# Designing a minibinder against a JAB domain-containing protein

A valine in one of the target's helices is the landmark of this site, with polar and hydrophobic side chains of the starting binder gathered around it. The target is a JAB domain-containing protein from Arcobacteraceae, and the binder is a helical miniprotein of 94 residues. All structures and binding effects here come from a model, and none is an experimental result.

Target sequence: MSNYIGETKVNYQSQENRVISCSSDVYEEIKEYAVCEQEHFITIYLDGANRIIETRVNFIGTLNQSLVHPRDIFRTAVRLNVASIIIVHNHPSNILRPSEEDLNVTQRIKESGQVLGIDLLDHIIISSNGYYSFKSKNIL

Starting binder: SAEEEALRELERLADEIIEAGRRYAEKEGDPRILERVKRYVELVRREYKRSKSISTEEFLYLLSLLANAVRAGNVESMRTIMRFADKEEEEEKQ

Predicted structure:
Amino acid sequence: MSNYIGETKVNYQSQENRVISCSSDVYEEIKEYAVCEQEHFITIYLDGANRIIETRVNFIGTLNQSLVHPRDIFRTAVRLNVASIIIVHNHPSNILRPSEEDLNVTQRIKESGQVLGIDLLDHIIISSNGYYSFKSKNIL
Amino acid sequence: SAEEEALRELERLADEIIEAGRRYAEKEGDPRILERVKRYVELVRREYKRSKSISTEEFLYLLSLLANAVRAGNVESMRTIMRFADKEEEEEKQ
């Protein structure tokens, strides 16, 4: 019946074991945030096989260097023993092109990860109309 | 100078990580562990010289996260160090 069915099998998308192989996998994982009226900054923590260990909303608000704290992101990364991370934020404006602040934050997090041996695999900007991948644009 | 003090702190953290690696290598009976940890420390020294987008203070703080964890005996943090060293060695072969 539907209950037996639906609840167990339909909810498989919330599994911590989803494997990420490309930017569209990331978008599908977090696209529910694409329609939010405020910017959400999200970190996806991955193991050595690119399985999602945890997805965390780090803060809600306009992305800038004063709100991004590498210490918080990487304290969690060390605790979770991750191999890599992906960062994501939405643009309520639906303009997918990264701002100057998006670029600065990305470089800062990339360099912070290099201290710890934790790769920043991608930065994904999402909107209701799609997504923008820094990796795909050779910016990362 | 402030630069000299920062370098002393970097080396202090590096020594702490190496000493933790030595203890872990002895516990596991595997001398290769210490070489992997030393490789990590060399990569960190190199990154310290290259980094432009984070402050020296931020760099040292991030490094201290691993140093403190391995000093306290955290096996998972030691695995992180070894994983990084192994990954960089493989990339250099390519």

The valine is target Val115, covered by binder Phe59, Leu62 and Leu63. Nearby, a binder loop lies against target Gln107, Arg108 and Glu111, while binder helix 4 meets the target loops around Asn81 and Gly117. Each variant is made from the best design so far and compared with it. Replacements are always in the binder.

## Leu62Tyr

Leu62Tyr is predicted to bind far worse and is dropped. In binder helix 3, the leucine nestles among target Phe74, Ser112, Val115 and Leu116. With tyrosine, the model cannot place the binder reliably. A rigid ring with a polar tip is probably too much for this mostly hydrophobic patch.

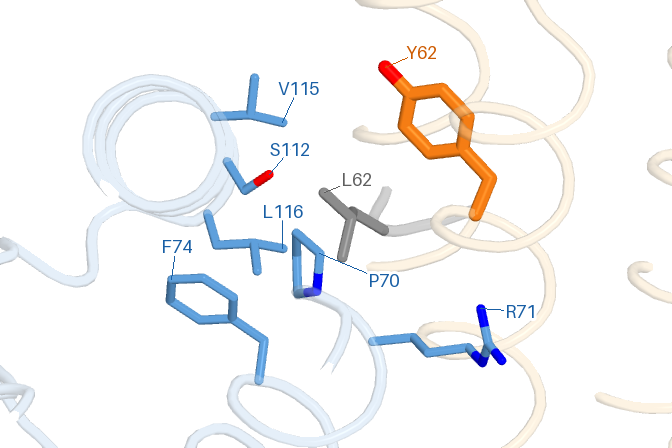
Leu62Tyr beside target Phe74, Ser112, Val115 and Leu116, with the old side chain gray, the new one orange and target residues blue. Dashes in these pictures mark polar contacts in a single prediction; only those that persist from model to model count as bonds in the text.

## Arg83Ile

Arg83Ile leaves predicted binding about the same and is not kept. Neither side chain makes a lasting contact with the target from this helix 4 position, which may explain why losing the charge matters little at this stage.

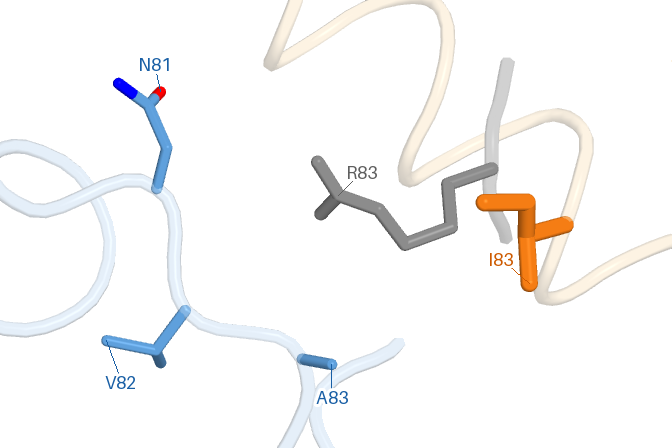
Arg83Ile near target Asn81, Val82 and Ala83.

## Tyr40Phe/Leu63Glu/Phe84Trp

This variant is far inferior by the score and is discarded. Beforehand, binder Tyr40 in helix 2 hydrogen-bonds to the target's Val115 backbone, Leu63 in helix 3 touches the same valine, and Phe84 in helix 4 rests on target Gly117. Afterwards, no dependable binding arrangement emerges. The missing hydroxyl, the charge beside a hydrophobic residue and the larger ring could each be responsible.

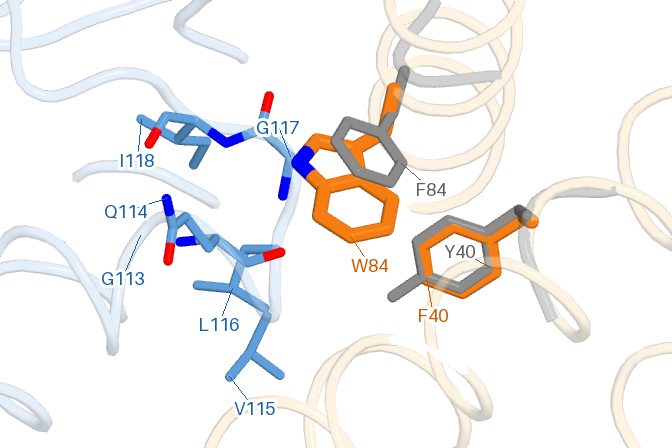
Phe84Trp and Tyr40Phe, laid onto the earlier design's pose, near target Val115, Leu116 and Gly117.

## Ile54Phe

With Ile54Phe, the design is predicted to bind far worse, so isoleucine stays. This loop residue lies against target Arg108, whereas phenylalanine contacts Ser112. Binder Ser51 and Lys52 lose their hydrogen bonds to target Glu111, and binder Ser53 leaves Gln107. The ring seems to displace the loop, at a cost that new contacts from binder Glu58 and Phe84 do not repay.

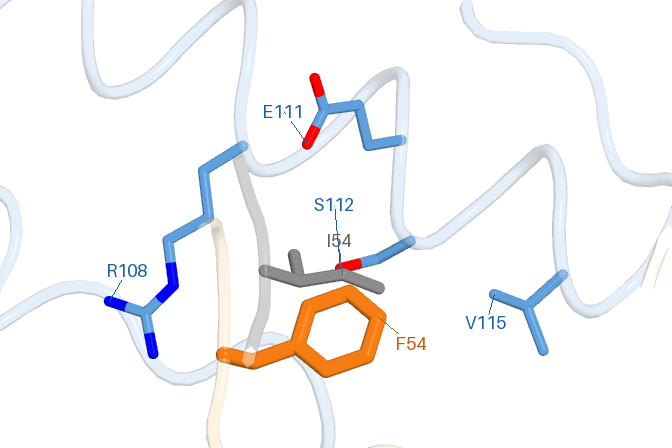
Ile54Phe with target Arg108, Glu111, Ser112 and Val115.

## Glu47Leu

Glu47Leu is predicted to bind better and becomes the best design so far. From helix 2, the glutamate touches target Gln114. Leucine keeps that contact and reaches Val115, while binder Phe84 also meets Gln114. A nonpolar side chain probably suits the valine's surroundings better than a carboxylate, which is costly to shield from water.

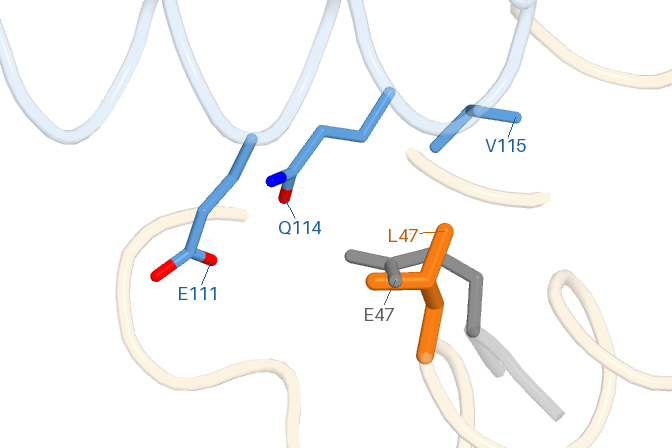
Glu47Leu with target Glu111, Gln114 and Val115.

## Phe59Met/Tyr61Gln/Asn74Ser

The score hardly changes for this combination, which is set aside. In binder helix 3, Met59 covers target Val115 as phenylalanine does, and Gln61 stays against target Arg71 but lacks tyrosine's hydrogen bond to Arg75. In a binder loop, Ser74 gives up asparagine's hydrogen bond to target Asn81. These bonds may be dispensable, or offset by added packing from binder Tyr40, Leu47 and Ile54.

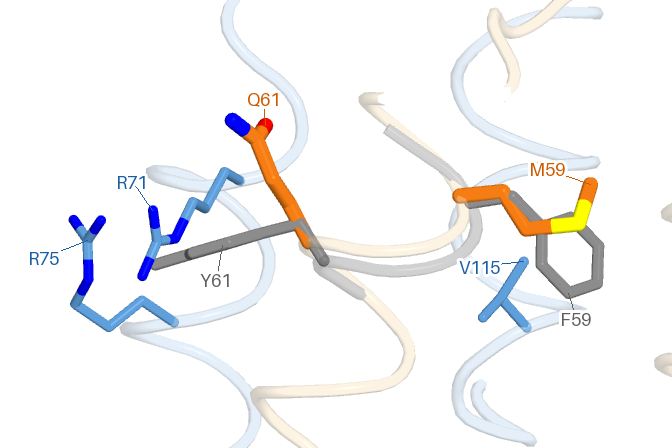
Tyr61Gln and Phe59Met with target Arg71, Arg75 and Val115.

## Leu66Gln

Leu66Gln is superior by the score and is carried forward. Like leucine, glutamine packs against target Leu116 from helix 3, but it also hydrogen-bonds to that residue's backbone. Binder Tyr40 gains contact with Leu116 too. The benefit plausibly comes from satisfying a backbone polar group while preserving the packing.

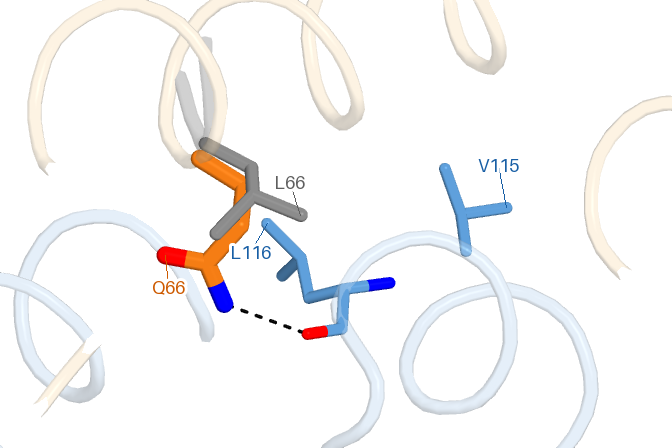
Leu66Gln beside target Val115 and Leu116.

## Glu58Ile/Phe59Ile/Leu62Val

Together, these helix 3 replacements are predicted to bind far worse and are rejected. By now, binder Glu58 touches target Pro70 and forms a salt bridge with Arg108, whereas Ile58 only grazes Ser112. Binder Ile59 hardly reaches target Val115, and Val62 loses target Phe74 while keeping Ser112, Val115 and Leu116. Lost charge pairing and thinner packing are likely causes. Beta-branched residues also tend to destabilize helices, and no single replacement can be blamed.

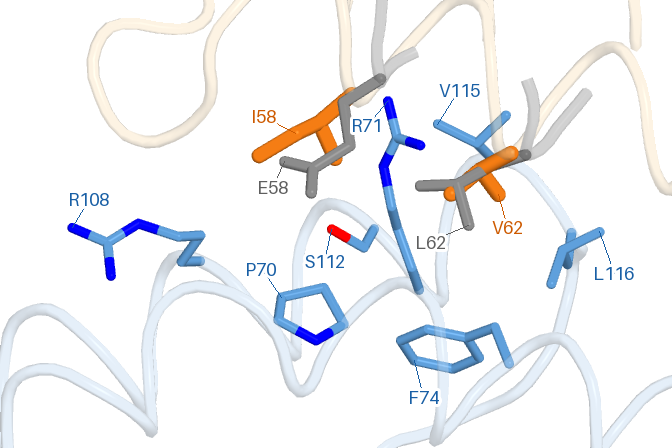
Leu62Val and Glu58Ile with target Pro70, Phe74, Arg108, Val115 and Leu116.

## Tyr61Ala/Glu76Gln/Thr80Asn

This variant is predicted to bind better, and all its replacements are retained. In helix 4, binder Thr80 only brushes the target, but Asn80 hydrogen-bonds to the target's Val82 backbone and lies against Gly117. Binder Gln76 keeps glutamate's contact with target Asn81. In helix 3, Ala61 gives up tyrosine's bond to target Arg75 and most of its contact with Arg71.

Binder Leu65 now reaches target Phe74 and Val78, and binder Arg83 bonds to the target's Ala83 backbone, though binder Glu57 loses its salt bridge with Arg71. A closer fit to the target's backbone may explain the gain, but the credit belongs to the group.

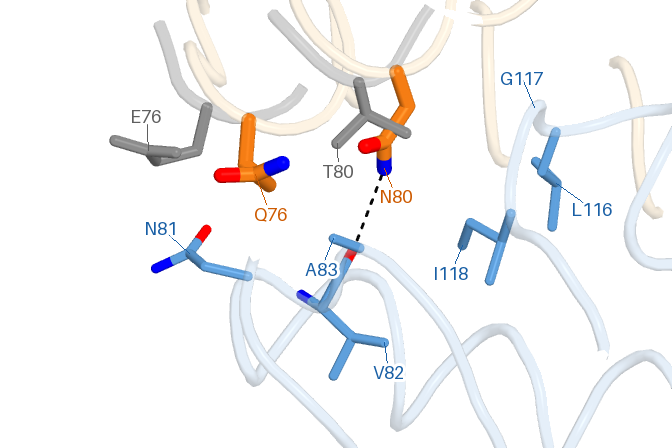
Thr80Asn and Glu76Gln with target Asn81, Val82, Ala83 and Gly117.

## Ser53His/Leu65Asp/Gln66Gly

Predicted binding is essentially unchanged, and the variant is not adopted. In the binder loop, His53 preserves serine's contacts, including its hydrogen bonds to target Glu111. In helix 3, Asp65 trades packing on target Phe74, Arg75 and Val78 for salt bridges with Arg71 and Arg75. Binder Gly66 loses the backbone bond to target Leu116 and scarcely touches it. The new charge pairs may compensate for these losses.

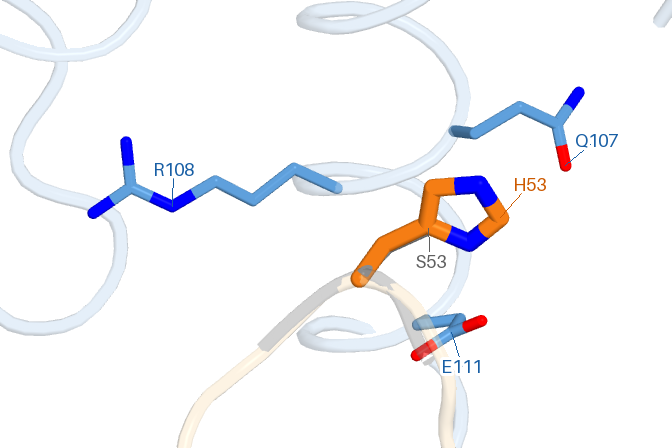
Ser53His with target Gln107, Arg108 and Glu111.

## Ser53Leu

Ser53Leu scores about level with the best design so far and is not kept. Leucine still lies against target Gln107, Arg108 and Glu111, but both the side-chain and backbone hydrogen bonds to Glu111 disappear. Those bonds appear to add little, or extra nonpolar contact makes up for them.

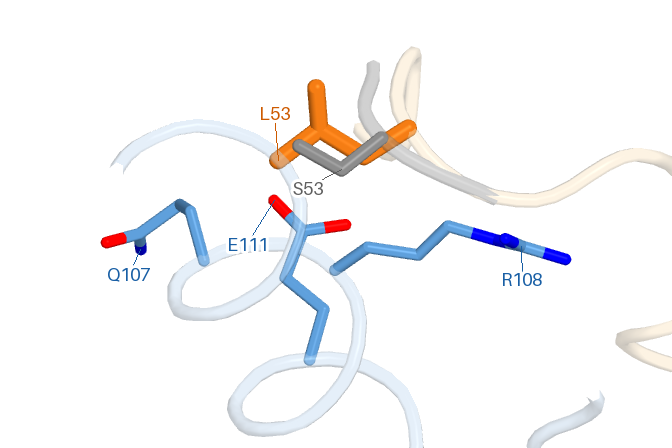
Ser53Leu beside target Gln107, Arg108 and Glu111.

## Lys52Ala

Lys52Ala makes no appreciable difference to predicted binding, and lysine stays. At this point, either side chain at this loop position only skims target Glu111. Despite their opposite charges, the lysine and glutamate form no salt bridge, so there is apparently little to lose.

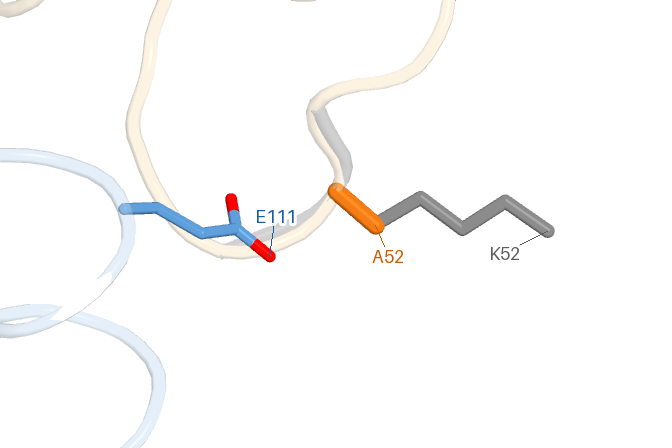
Lys52Ala near target Glu111.

## Leu63Met

The score is much the same with Leu63Met, which is not carried forward. Methionine takes over leucine's contact with target Val115 from helix 3, as expected for a hydrophobic residue of similar size. Binder Ser53 loses its hold on target Glu111, while binder Leu47 and Leu65 gain contacts with target Glu111 and Leu116, respectively.

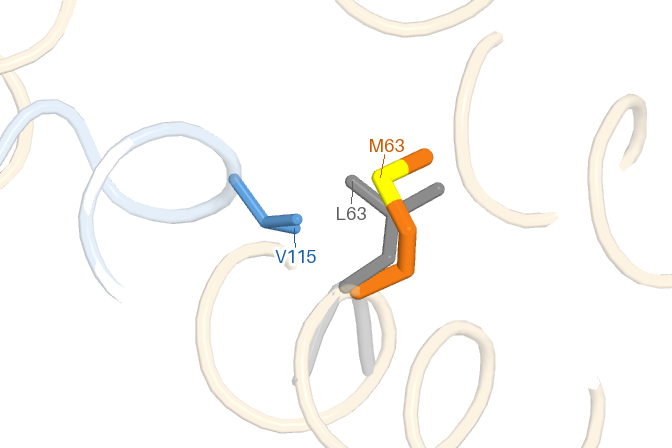
Leu63Met beside target Val115.

## Glu26Arg/Ser53Ala/Phe84Tyr

This combination is predicted to bind about equally well and is left out. Binder position 26, in helix 1, has no persistent target contact with either charge. Binder Ala53 keeps the loop's packing and backbone bond to target Glu111, losing the side-chain bond. In helix 4, Tyr84 stays on target Gly117 but leaves Gln114. Most of the interface survives, which fits the outcome.

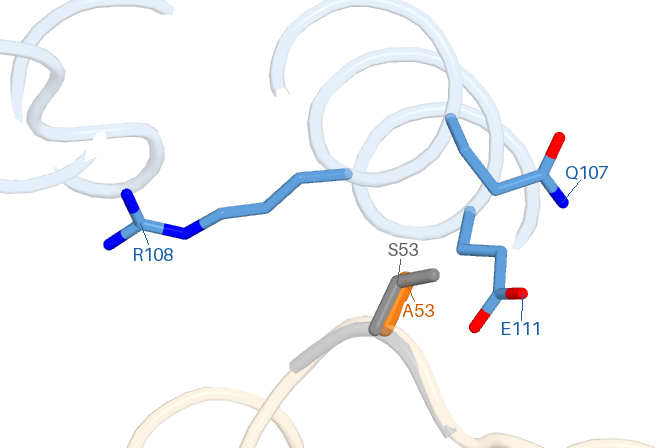
Ser53Ala, one of this variant's replacements, with target Gln107, Arg108 and Glu111.

## Ile54Val

Ile54Val is neither superior nor inferior by the score, so isoleucine remains. The shorter loop side chain touches target Glu111 instead of Arg108. Binder Ser53 loses its side-chain bond to Glu111, and binder Glu57 regains its salt bridge with target Arg71. The loop seems to accommodate a smaller branched residue much more easily than a ring.

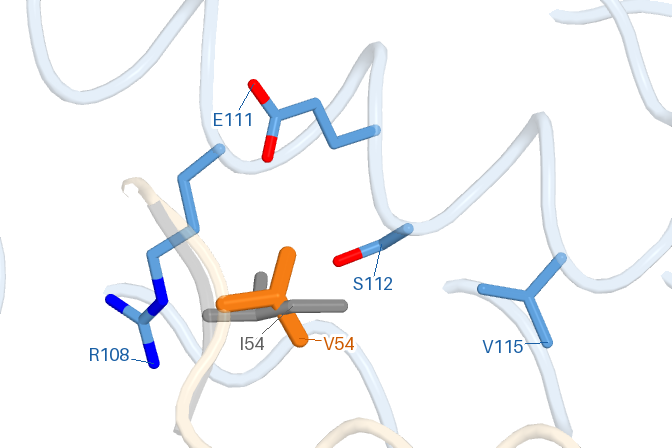
Ile54Val with target Arg108, Glu111, Ser112 and Val115.

## Ser53Ala

On its own, Ser53Ala leaves predicted binding about where it is, and it is not retained. Alanine preserves the loop's packing on target Gln107, Arg108 and Glu111, along with the backbone bond to Glu111. Only the hydroxyl's bond is lost, which suggests that it contributes little.

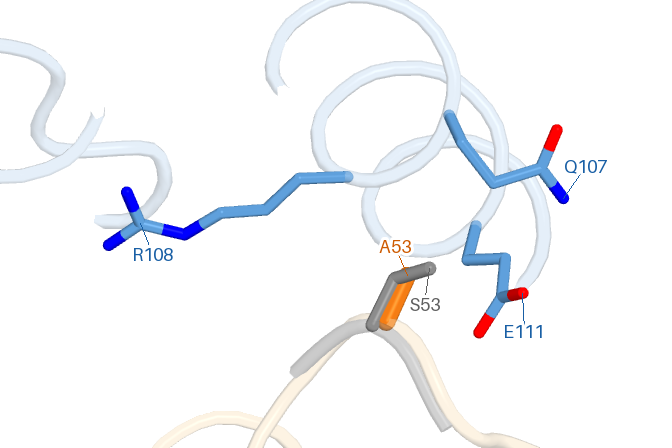
Ser53Ala beside target Gln107, Arg108 and Glu111.

## Ser53Tyr/Ala61Glu/Asn80Tyr

This variant is predicted to bind worse and is dropped. Binder Tyr53 keeps the loop's packing and backbone bond but loses the side-chain bond to target Glu111. In helix 3, Glu61 touches target Arg71 without forming a salt bridge. In helix 4, Tyr80 bonds to the backbone of target Asn81 instead of Val82, and packs along Asn81, Val82 and Ala83 instead of Gly117.

Binder Arg83 loses its bond to target Ala83, and binder Glu58 and Leu65 lose contact with target Pro70 and Val78, respectively. The ring at position 80 may push the binder out of its fit, but the other replacements cannot be excluded.

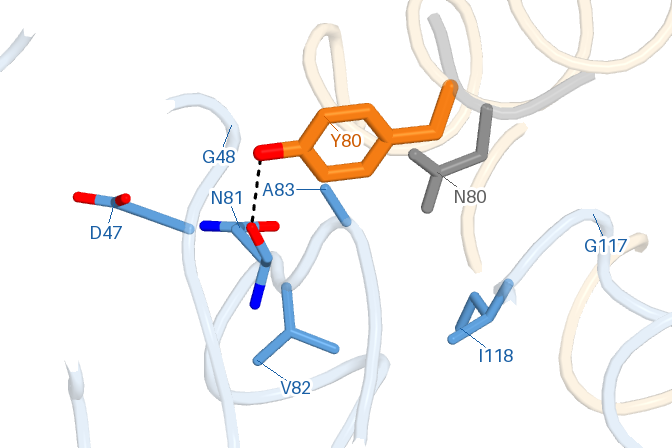
Asn80Tyr with target Asn81, Val82, Ala83 and Gly117.

## The resulting design

The best design overall carries Glu47Leu/Tyr61Ala/Leu66Gln/Glu76Gln/Thr80Asn. It is predicted to bind far better than the starting design, and its interface is modelled with confidence.

Final binder: SAEEEALRELERLADEIIEAGRRYAEKEGDPRILERVKRYVELVRRLYKRSKSISTEEFLALLSLQANAVRAGNVQSMRNIMRFADKEEEEEKQ

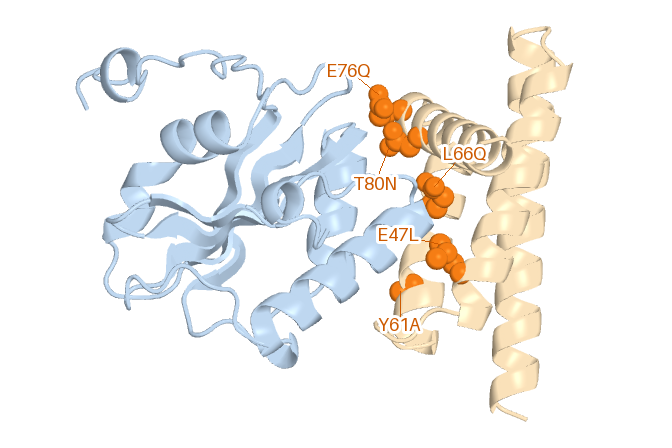
The whole final complex, with the target pale blue, the binder pale orange and side chains that differ from the start as orange spheres.

## What this target wants

The predictions favor well-fitted hydrophobic side chains around target Val115 and its neighbors Phe74, Gln114 and Leu116. That means leucine at binder positions 47 and 62, leucine or methionine at 63, and phenylalanine or possibly methionine at 59. Binder position 54 suits isoleucine or valine.

Around this patch, they favor side chains that hydrogen-bond to the target's backbone: binder Tyr40 to Val115, Gln66 to Leu116, Asn80 to Val82, and Arg83 to Ala83 and Gly117. Of these, only Gln66 shows a benefit in isolation, and even it can be replaced when other changes accompany it. Binder Glu58 and Lys87 supply salt bridges to target Arg108 and Asp119. Binder position 53 accepts varied side chains, and Lys52 and the large ring at 61 appear unnecessary.

The clearest replacements to avoid are tyrosine at binder position 62 and phenylalanine at 54. With less certainty, since they appear only in combinations, the predictions also disfavor a negative charge at 63, beta-branched residues at 58, 59 and 62, loss of the Tyr40 hydroxyl, tyrosine at 80 and tryptophan at 84.